A methionine at the very tip of the target chain lies among aromatic and aliphatic side chains of a nanobody. The target is a DUF4258 domain-containing protein from Ectothiorhodospiraceae, and the site is mostly loop, with a helical face alongside. All structures and binding effects here come from computation, not experiment.

Target: MTKDGIGHPLGRGDATRLIHELARNADVTRIFSGHARQRMVERQVHADWVDQVLREGHVDQVRQENGSWRYRVVHVDPWGRTAVVTAIPDPLHLVIVTVTRSE

Starting nanobody: QVQLQESGGGLVQAGGSLRLSCAASGNLDGIYFMGWYRQAPGKERELVAGILSSGFTIYADSVKGRFTISRDNAKNTVYLQMNSLKPEDTAVYYCAVLKLARRGSGSYDDYWGQGTQVTVSS

A model of the two together, with the target as the first chain:
């Protein structure tokens, strides 16, 4: 598999559908970066909220950063807005790069 | 071990069609992804289309609406139907398979076919 093994960049719609598929697939490994884990503690973002964003959110931003394509997934609930920035190095890995939440 | 046998390449005029086939054999337990990549001279290999074990399909933007990936599970064969071919589609097309090394480990082995040449003339 090449470094960009799934044909980056994906359009927002295609990225949304793929992230939903990967989030629901038990064989897919989620990798939380140290930065993402730190942000979740700082902002009191529960892992279940991240899961909900990945399963039900939509991609609202596609950006290239440090040679890697990033997809920001957003989900709004009655208490606020959660955004999860992801990378997809291959069809078996979903990297959680950072998490933000605003109320 | 997985062996991949590709077929269906050739020379075609712009606007024409080709169908590529890739038959997998050997130890096929744990195949998660089957797909087609292509490489033109002087360019990096790129994904064309892929299909996950769930049936979910992925396409490069440049081929959407023109190419269709499908799989015959009984024959362990993946197909790429290529319609409305353009000179820009000229490349060596490779079949690739991702096989899980162990469920839940995040590790996989990849297997590649030998490649089949597709040439689209103007």

Residues are numbered sequentially along each chain, not by an antibody scheme. Each step makes swaps in the incumbent, the best binder so far, and is judged against it.

## Step 1: Y32I and F56E

What happens when Y32I in CDR1 and F56E in CDR2 replace aromatic rings?

Result: Predicted binding is greatly reduced, and the starting design stays. Binder Tyr32 hydrogen-bonds to target Asn25 and the Pro91 backbone while resting on Pro91 and Leu92. Binder Phe56 covers the target helix at Arg17, Leu18 and Glu21. The variant cannot be placed reliably. Isoleucine lacks the hydroxyl and glutamate may repel Glu21, but neither swap is tested alone.

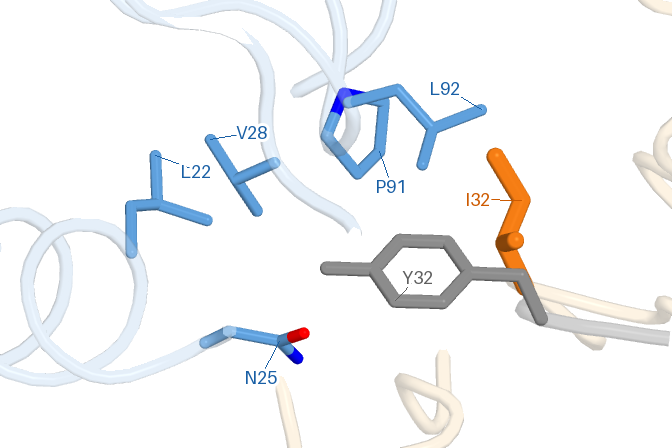
Y32I laid onto the earlier pose near Asn25, Pro91 and Leu92, with the old side chain gray, the new one orange and these target residues blue. Each close-up shows one of several predicted models, with close polar atoms joined by dashes; the discussion ignores those that don't recur across predictions.

## Step 2: L100F and Y108F

How does CDR3 take the phenylalanines of L100F and Y108F?

Result: The pair is predicted to impair binding severely and is dropped. Binder Leu100 touches target Asp27 and Leu92, while binder Tyr108 meets Met1, Asp90, Leu92 and His93. No dependable pose emerges afterward. Added bulk at 100, the missing hydroxyl at 108, or both could be responsible.

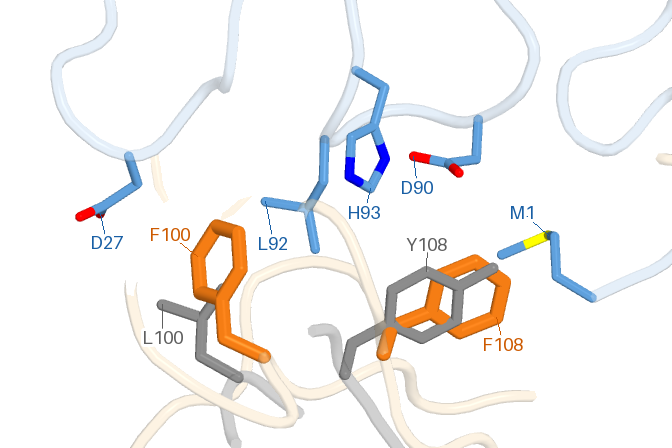
L100F and Y108F on the earlier pose, near target Asp27, Asp90 and Leu92.

## Step 3: Y32N and L100G

What follows from shrinking side chains with Y32N and L100G?

Result: Predicted binding is essentially unchanged, so the incumbent stays. Binder Asn32 trades tyrosine's hydrogen bonds for one to target Asp27, and Gly100 only grazes target Leu92. The nanobody shifts, losing framework contacts with target Thr2, Gly5 and Gly7, while its Ser53, Ile58 and Leu98 reach target Asp27, Leu18 and Leu92, respectively. Gains and losses may cancel.

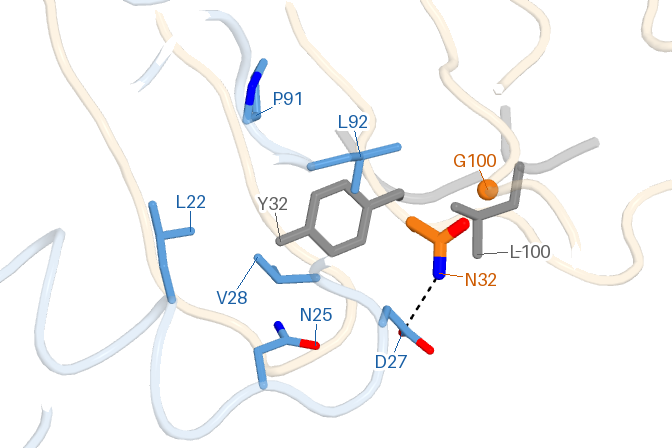
Y32N and L100G near target Asn25, Asp27 and Leu92.

## Step 4: D110E

Does lengthening an acid in CDR3 with D110E matter?

Result: Predicted binding is improved, and this variant becomes the incumbent. Binder Asp110 hydrogen-bonds to the backbone of target Met1, whereas Glu110 lies against that residue. The extra methylene plausibly allows a closer fit while keeping a negative charge near the target's amino terminus.

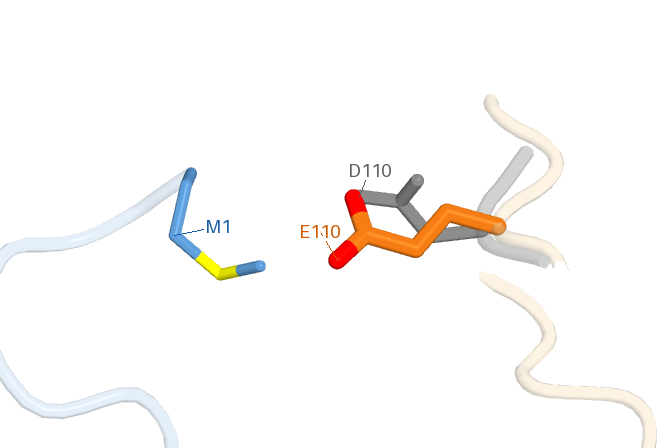
D110E beside target Met1.

## Step 5: L52H and S54H

How do the histidines of L52H and S54H fare in CDR2?

Result: They are predicted to impair binding badly and are discarded. Binder Leu52 leans on Glu21 of the target helix, and binder Ser54 hydrogen-bonds to it. The variant has no trustworthy pose. The polar rings may crowd this spot, though their separate effects are unknown.

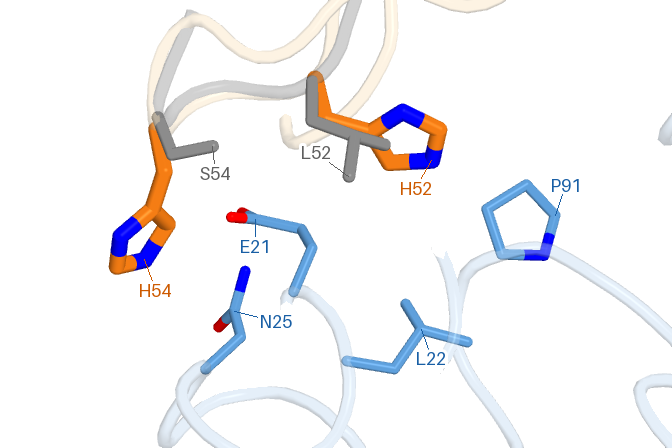
L52H and S54H on the earlier pose, near target Glu21 and Leu22.

## Step 6: R103N

What does removing a CDR3 charge with R103N do?

Result: Predicted binding is sharply reduced, so the binder keeps Arg103. That arginine forms a salt bridge with target Asp27, and without it the complex cannot be modelled with confidence. Asparagine probably lacks both the charge and the reach to substitute.

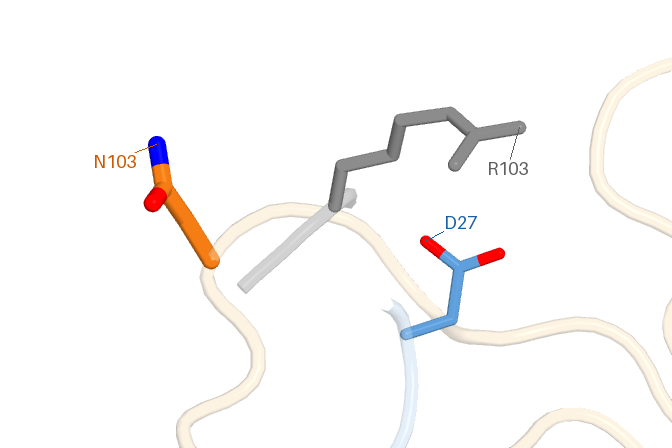
R103N on the earlier pose, beside target Asp27.

## Step 7: L52R

What if L52R puts a positive charge near target Glu21?

Result: The swap is predicted to impair binding greatly and is rejected. Binder Leu52 rests against Glu21, but the arginine variant finds no reliable placement. A nearby acid does not guarantee a salt bridge, and the nonpolar target residues Leu18, Leu22 and Pro91 may make poor company for a charge.

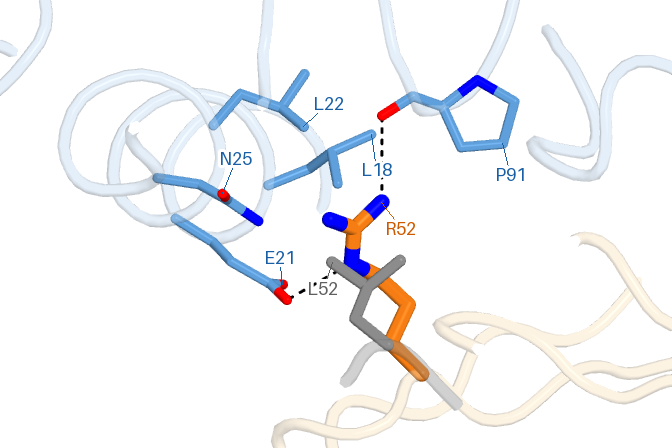
L52R near target Leu18, Glu21, Leu22 and Pro91.

## Step 8: Y108E

How does Y108E, an acid in place of a CDR3 ring, turn out?

Result: Predicted binding is heavily reduced, and the incumbent stands. Its Tyr108 lies against target Asp90 and Leu92, while the variant's pose is uncertain. Repulsion between the new glutamate and Asp90 is a reasonable explanation.

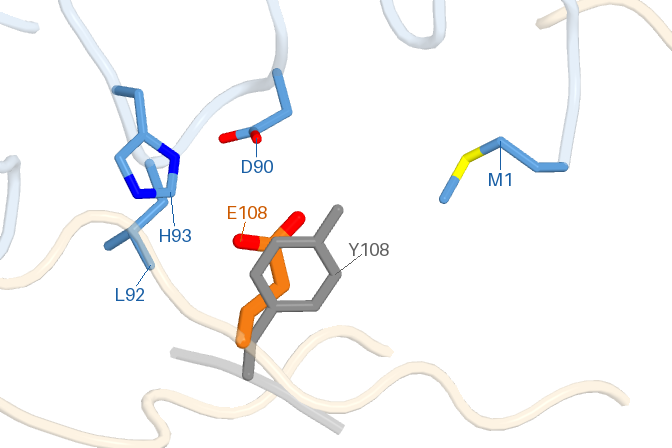
Y108E on the earlier pose, near target Asp90 and Leu92.

## Step 9: Y108G

And if Y108G removes that side chain altogether?

Result: Predicted binding is about the same, and the binder retains Tyr108. Glycine gives up the contact with target Asp90 and merely brushes Leu92. Binder Leu98 gains contact with Leu92, while binder Tyr37 and Arg45 lose touch with target Thr2. The ring seems dispensable, which suggests that glutamate's charge is the trouble in step 8.

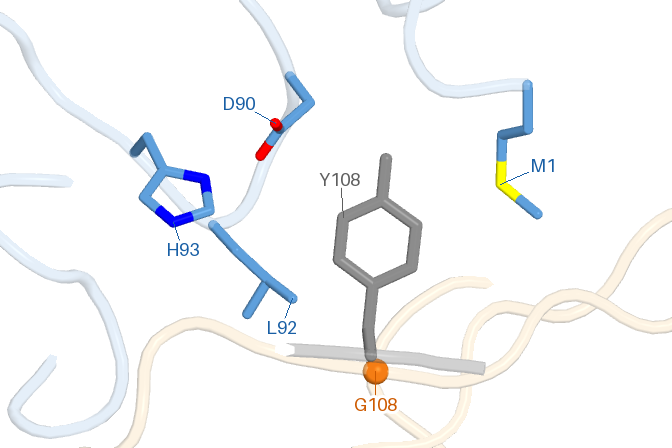
Y108G near target Asp90, Leu92 and His93.

## Step 10: Y32S and L100I

What comes of pairing Y32S in CDR1 with L100I in CDR3?

Result: Predicted binding is greatly improved, and both swaps join Glu110 in the incumbent. Where binder Tyr32 rests on target Pro91 and Leu92, Ser32 hydrogen-bonds to Asp27 and still touches Leu92. Binder Ile100 keeps leucine's contact with Asp27 but not with Leu92. Binder Ser53 also gains a hydrogen bond to Asp27, and binder Ile58 and Leu98 reach target Leu18 and Leu92, respectively. These gains echo step 3 without its framework losses, which may explain the difference, though the credit belongs to the pair.

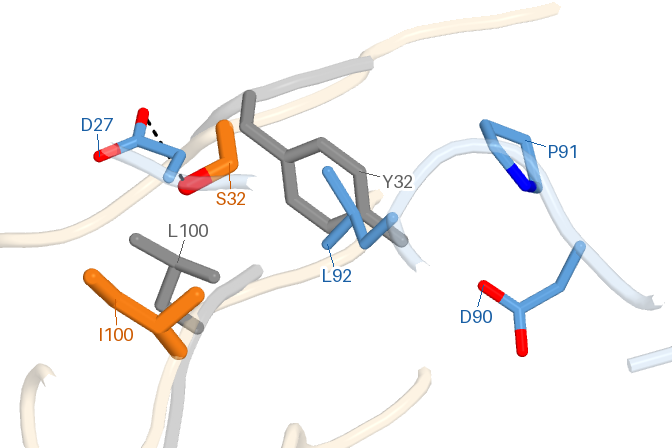
Y32S and L100I near target Asp27, Pro91 and Leu92.

## Step 11: S32E

How does CDR1 respond to the longer, acidic side chain of S32E?

Result: Predicted binding is steeply reduced, so Ser32 stays. Binder Glu32 hydrogen-bonds to target Asn25 and still touches Leu92, but it sets a negative charge beside Asp27, serine's former partner. Binder Ser53 loses its hydrogen bond to Asp27, and binder Arg103 loses one to the target's Ala26 backbone. Repulsion likely contributes.

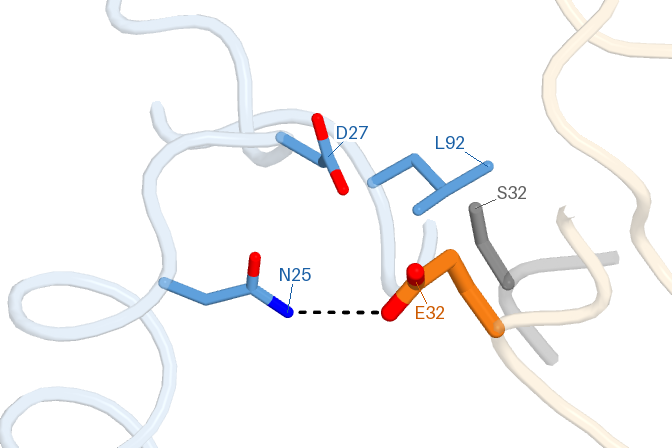
S32E near target Asn25, Asp27 and Leu92.

## Step 12: E110N

What is the effect of a shorter, neutral amide from E110N?

Result: This swap is predicted to impair binding and is not kept. In the incumbent, Glu110 both lies against target Met1 and hydrogen-bonds to its backbone. Asn110 makes no lasting contact, binder Tyr37 and Leu98 also lose Met1, and binder Arg103 loses its backbone bond to target Ala26. A long acid appears to help hold the target's terminus in place.

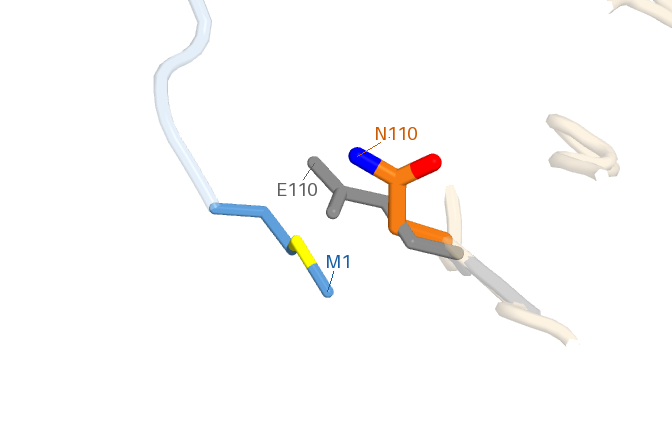
E110N beside target Met1.

## Step 13: I100R

What happens when I100R offers target Asp27 another arginine?

Result: Predicted binding is reduced, and Ile100 remains. Binder Arg100 turns a packing contact with Asp27 into a salt bridge, but binder Arg103 loses its own bridge and its hydrogen bond to the target's Ala26 backbone. The arginines seem to compete for the same carboxylate.

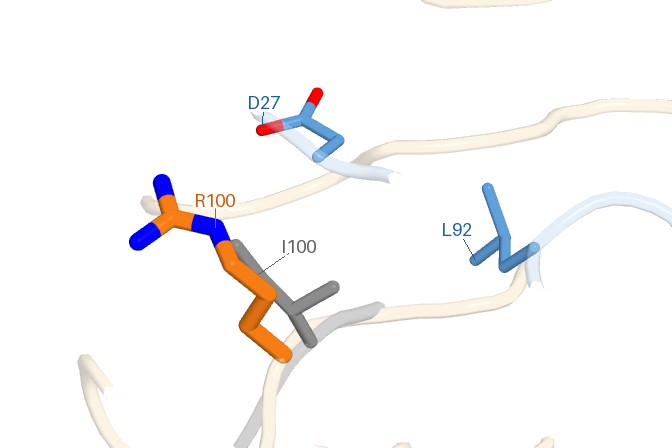
I100R near target Asp27 and Leu92.

## Step 14: S32N

How does S32N, exchanging one neutral polar group for another, compare?

Result: It is predicted to impair binding strongly, leaving the incumbent in place. Like serine, binder Asn32 hydrogen-bonds to target Asp27 and sits against Asp27 and Leu92. The contacts do not explain the loss.

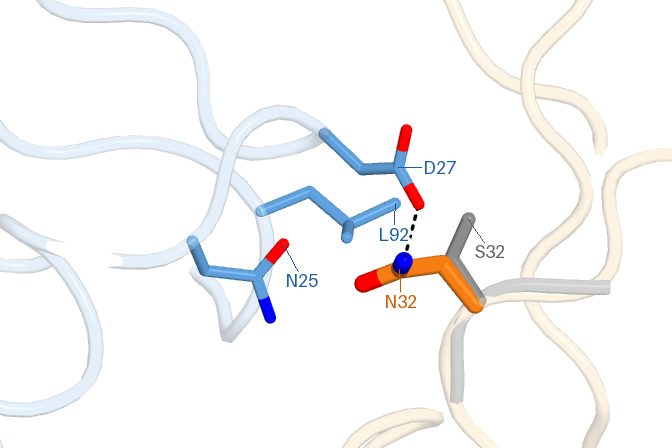
S32N near target Asn25, Asp27 and Leu92.

## Step 15: L52G

What does stripping a CDR2 side chain with L52G do?

Result: Predicted binding is greatly reduced, and the swap is dropped. Glycine has nothing to replace the contact between binder Leu52 and target Glu21, and no convincing pose is found. Lost nonpolar bulk or a looser loop could account for this.

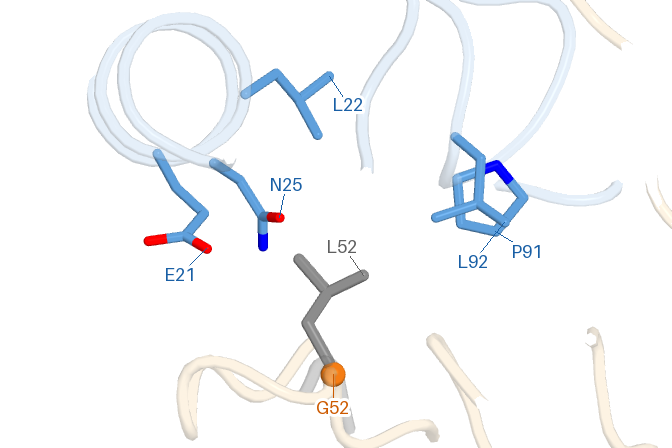
L52G on the earlier pose, near target Glu21, Leu22 and Pro91.

## Step 16: L52D and F56K

How do the opposite charges of L52D and F56K fare against the target helix?

Result: Together they are predicted to impair binding severely, so neither is kept. Binder Leu52 and Phe56 supply nonpolar cover for the stretch holding target Arg17, Leu18 and Glu21, and the variant cannot be positioned with confidence. Aspartate may repel Glu21 and lysine may repel Arg17, but the effects cannot be separated.

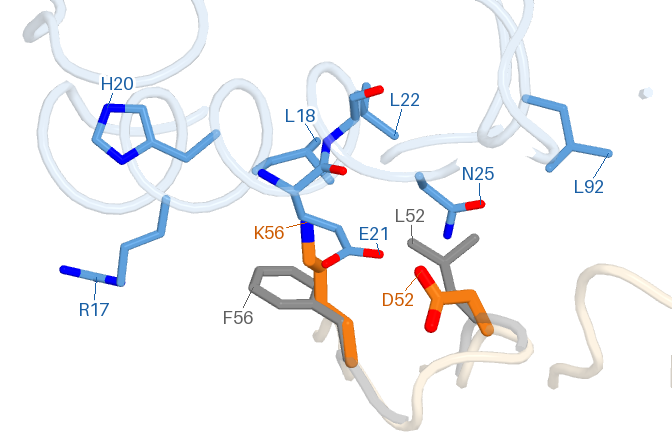
L52D and F56K on the earlier pose, near target Arg17, Leu18 and Glu21.

## Step 17: L52Y

What follows when L52Y places a phenol ring in CDR2?

Result: Predicted binding is improved, giving a new incumbent. Whereas binder Leu52 leans on target Glu21, Tyr52 nestles against Leu18, Leu22 and Pro91 and hydrogen-bonds to the Pro91 backbone. Binder Ser53 loses its bond to target Asp27, and binder Ile58 leaves Leu18. A large neutral ring with a hydroxyl tip, spanning helix and loop, apparently outweighs those losses.

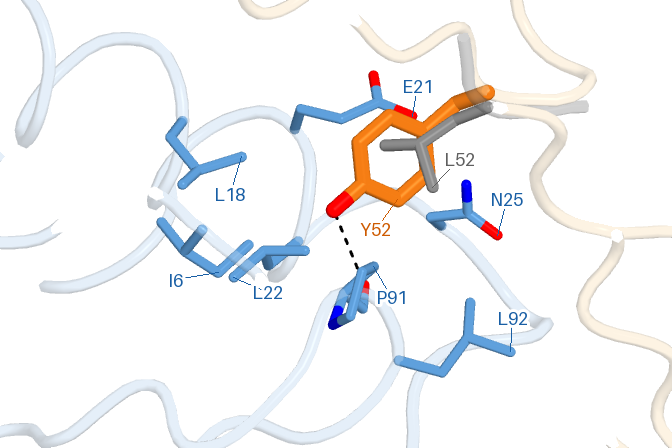
L52Y near target Leu18, Leu22 and Pro91.

## What the predictions favor

The best design is that of step 17, carrying Y32S, L52Y, L100I and D110E. Its predicted binding is greatly improved over the start, and its interface is modelled with confidence.

Final nanobody: QVQLQESGGGLVQAGGSLRLSCAASGNLDGISFMGWYRQAPGKERELVAGIYSSGFTIYADSVKGRFTISRDNAKNTVYLQMNSLKPEDTAVYYCAVLKIARRGSGSYDEYWGQGTQVTVSS

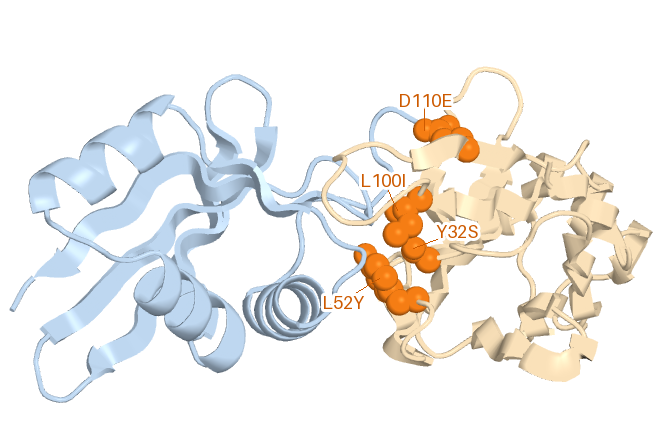
The whole final complex, with the target pale blue, the binder pale orange and side chains that differ from the start as orange spheres.

Around target Asp27, the predictions favor a small hydrogen-bond donor, serine, at binder position 32, together with isoleucine at 100 and a salt bridge from Arg103. At the target's Leu18, Leu22 and Pro91, they favor tyrosine at binder position 52, with leucine next among those tried. At target Met1, they prefer the long acid Glu110 on the binder.

Other binder residues support the modelled interface but are never changed alone. Phe56 and Ser54 meet the target helix, Phe33 and Leu98 rest on target Pro91, and framework Tyr37, Arg45, Leu47 and Trp112 hold the target's amino-terminal segment. Binder position 108 tolerates losing its ring, at least in the design where that is tried.

The predictions disfavor acids at binder positions 32 and 108, which face target aspartates, as well as a competing arginine at 100, arginine or glycine at 52, and asparagine in place of Ser32, Arg103 or Glu110.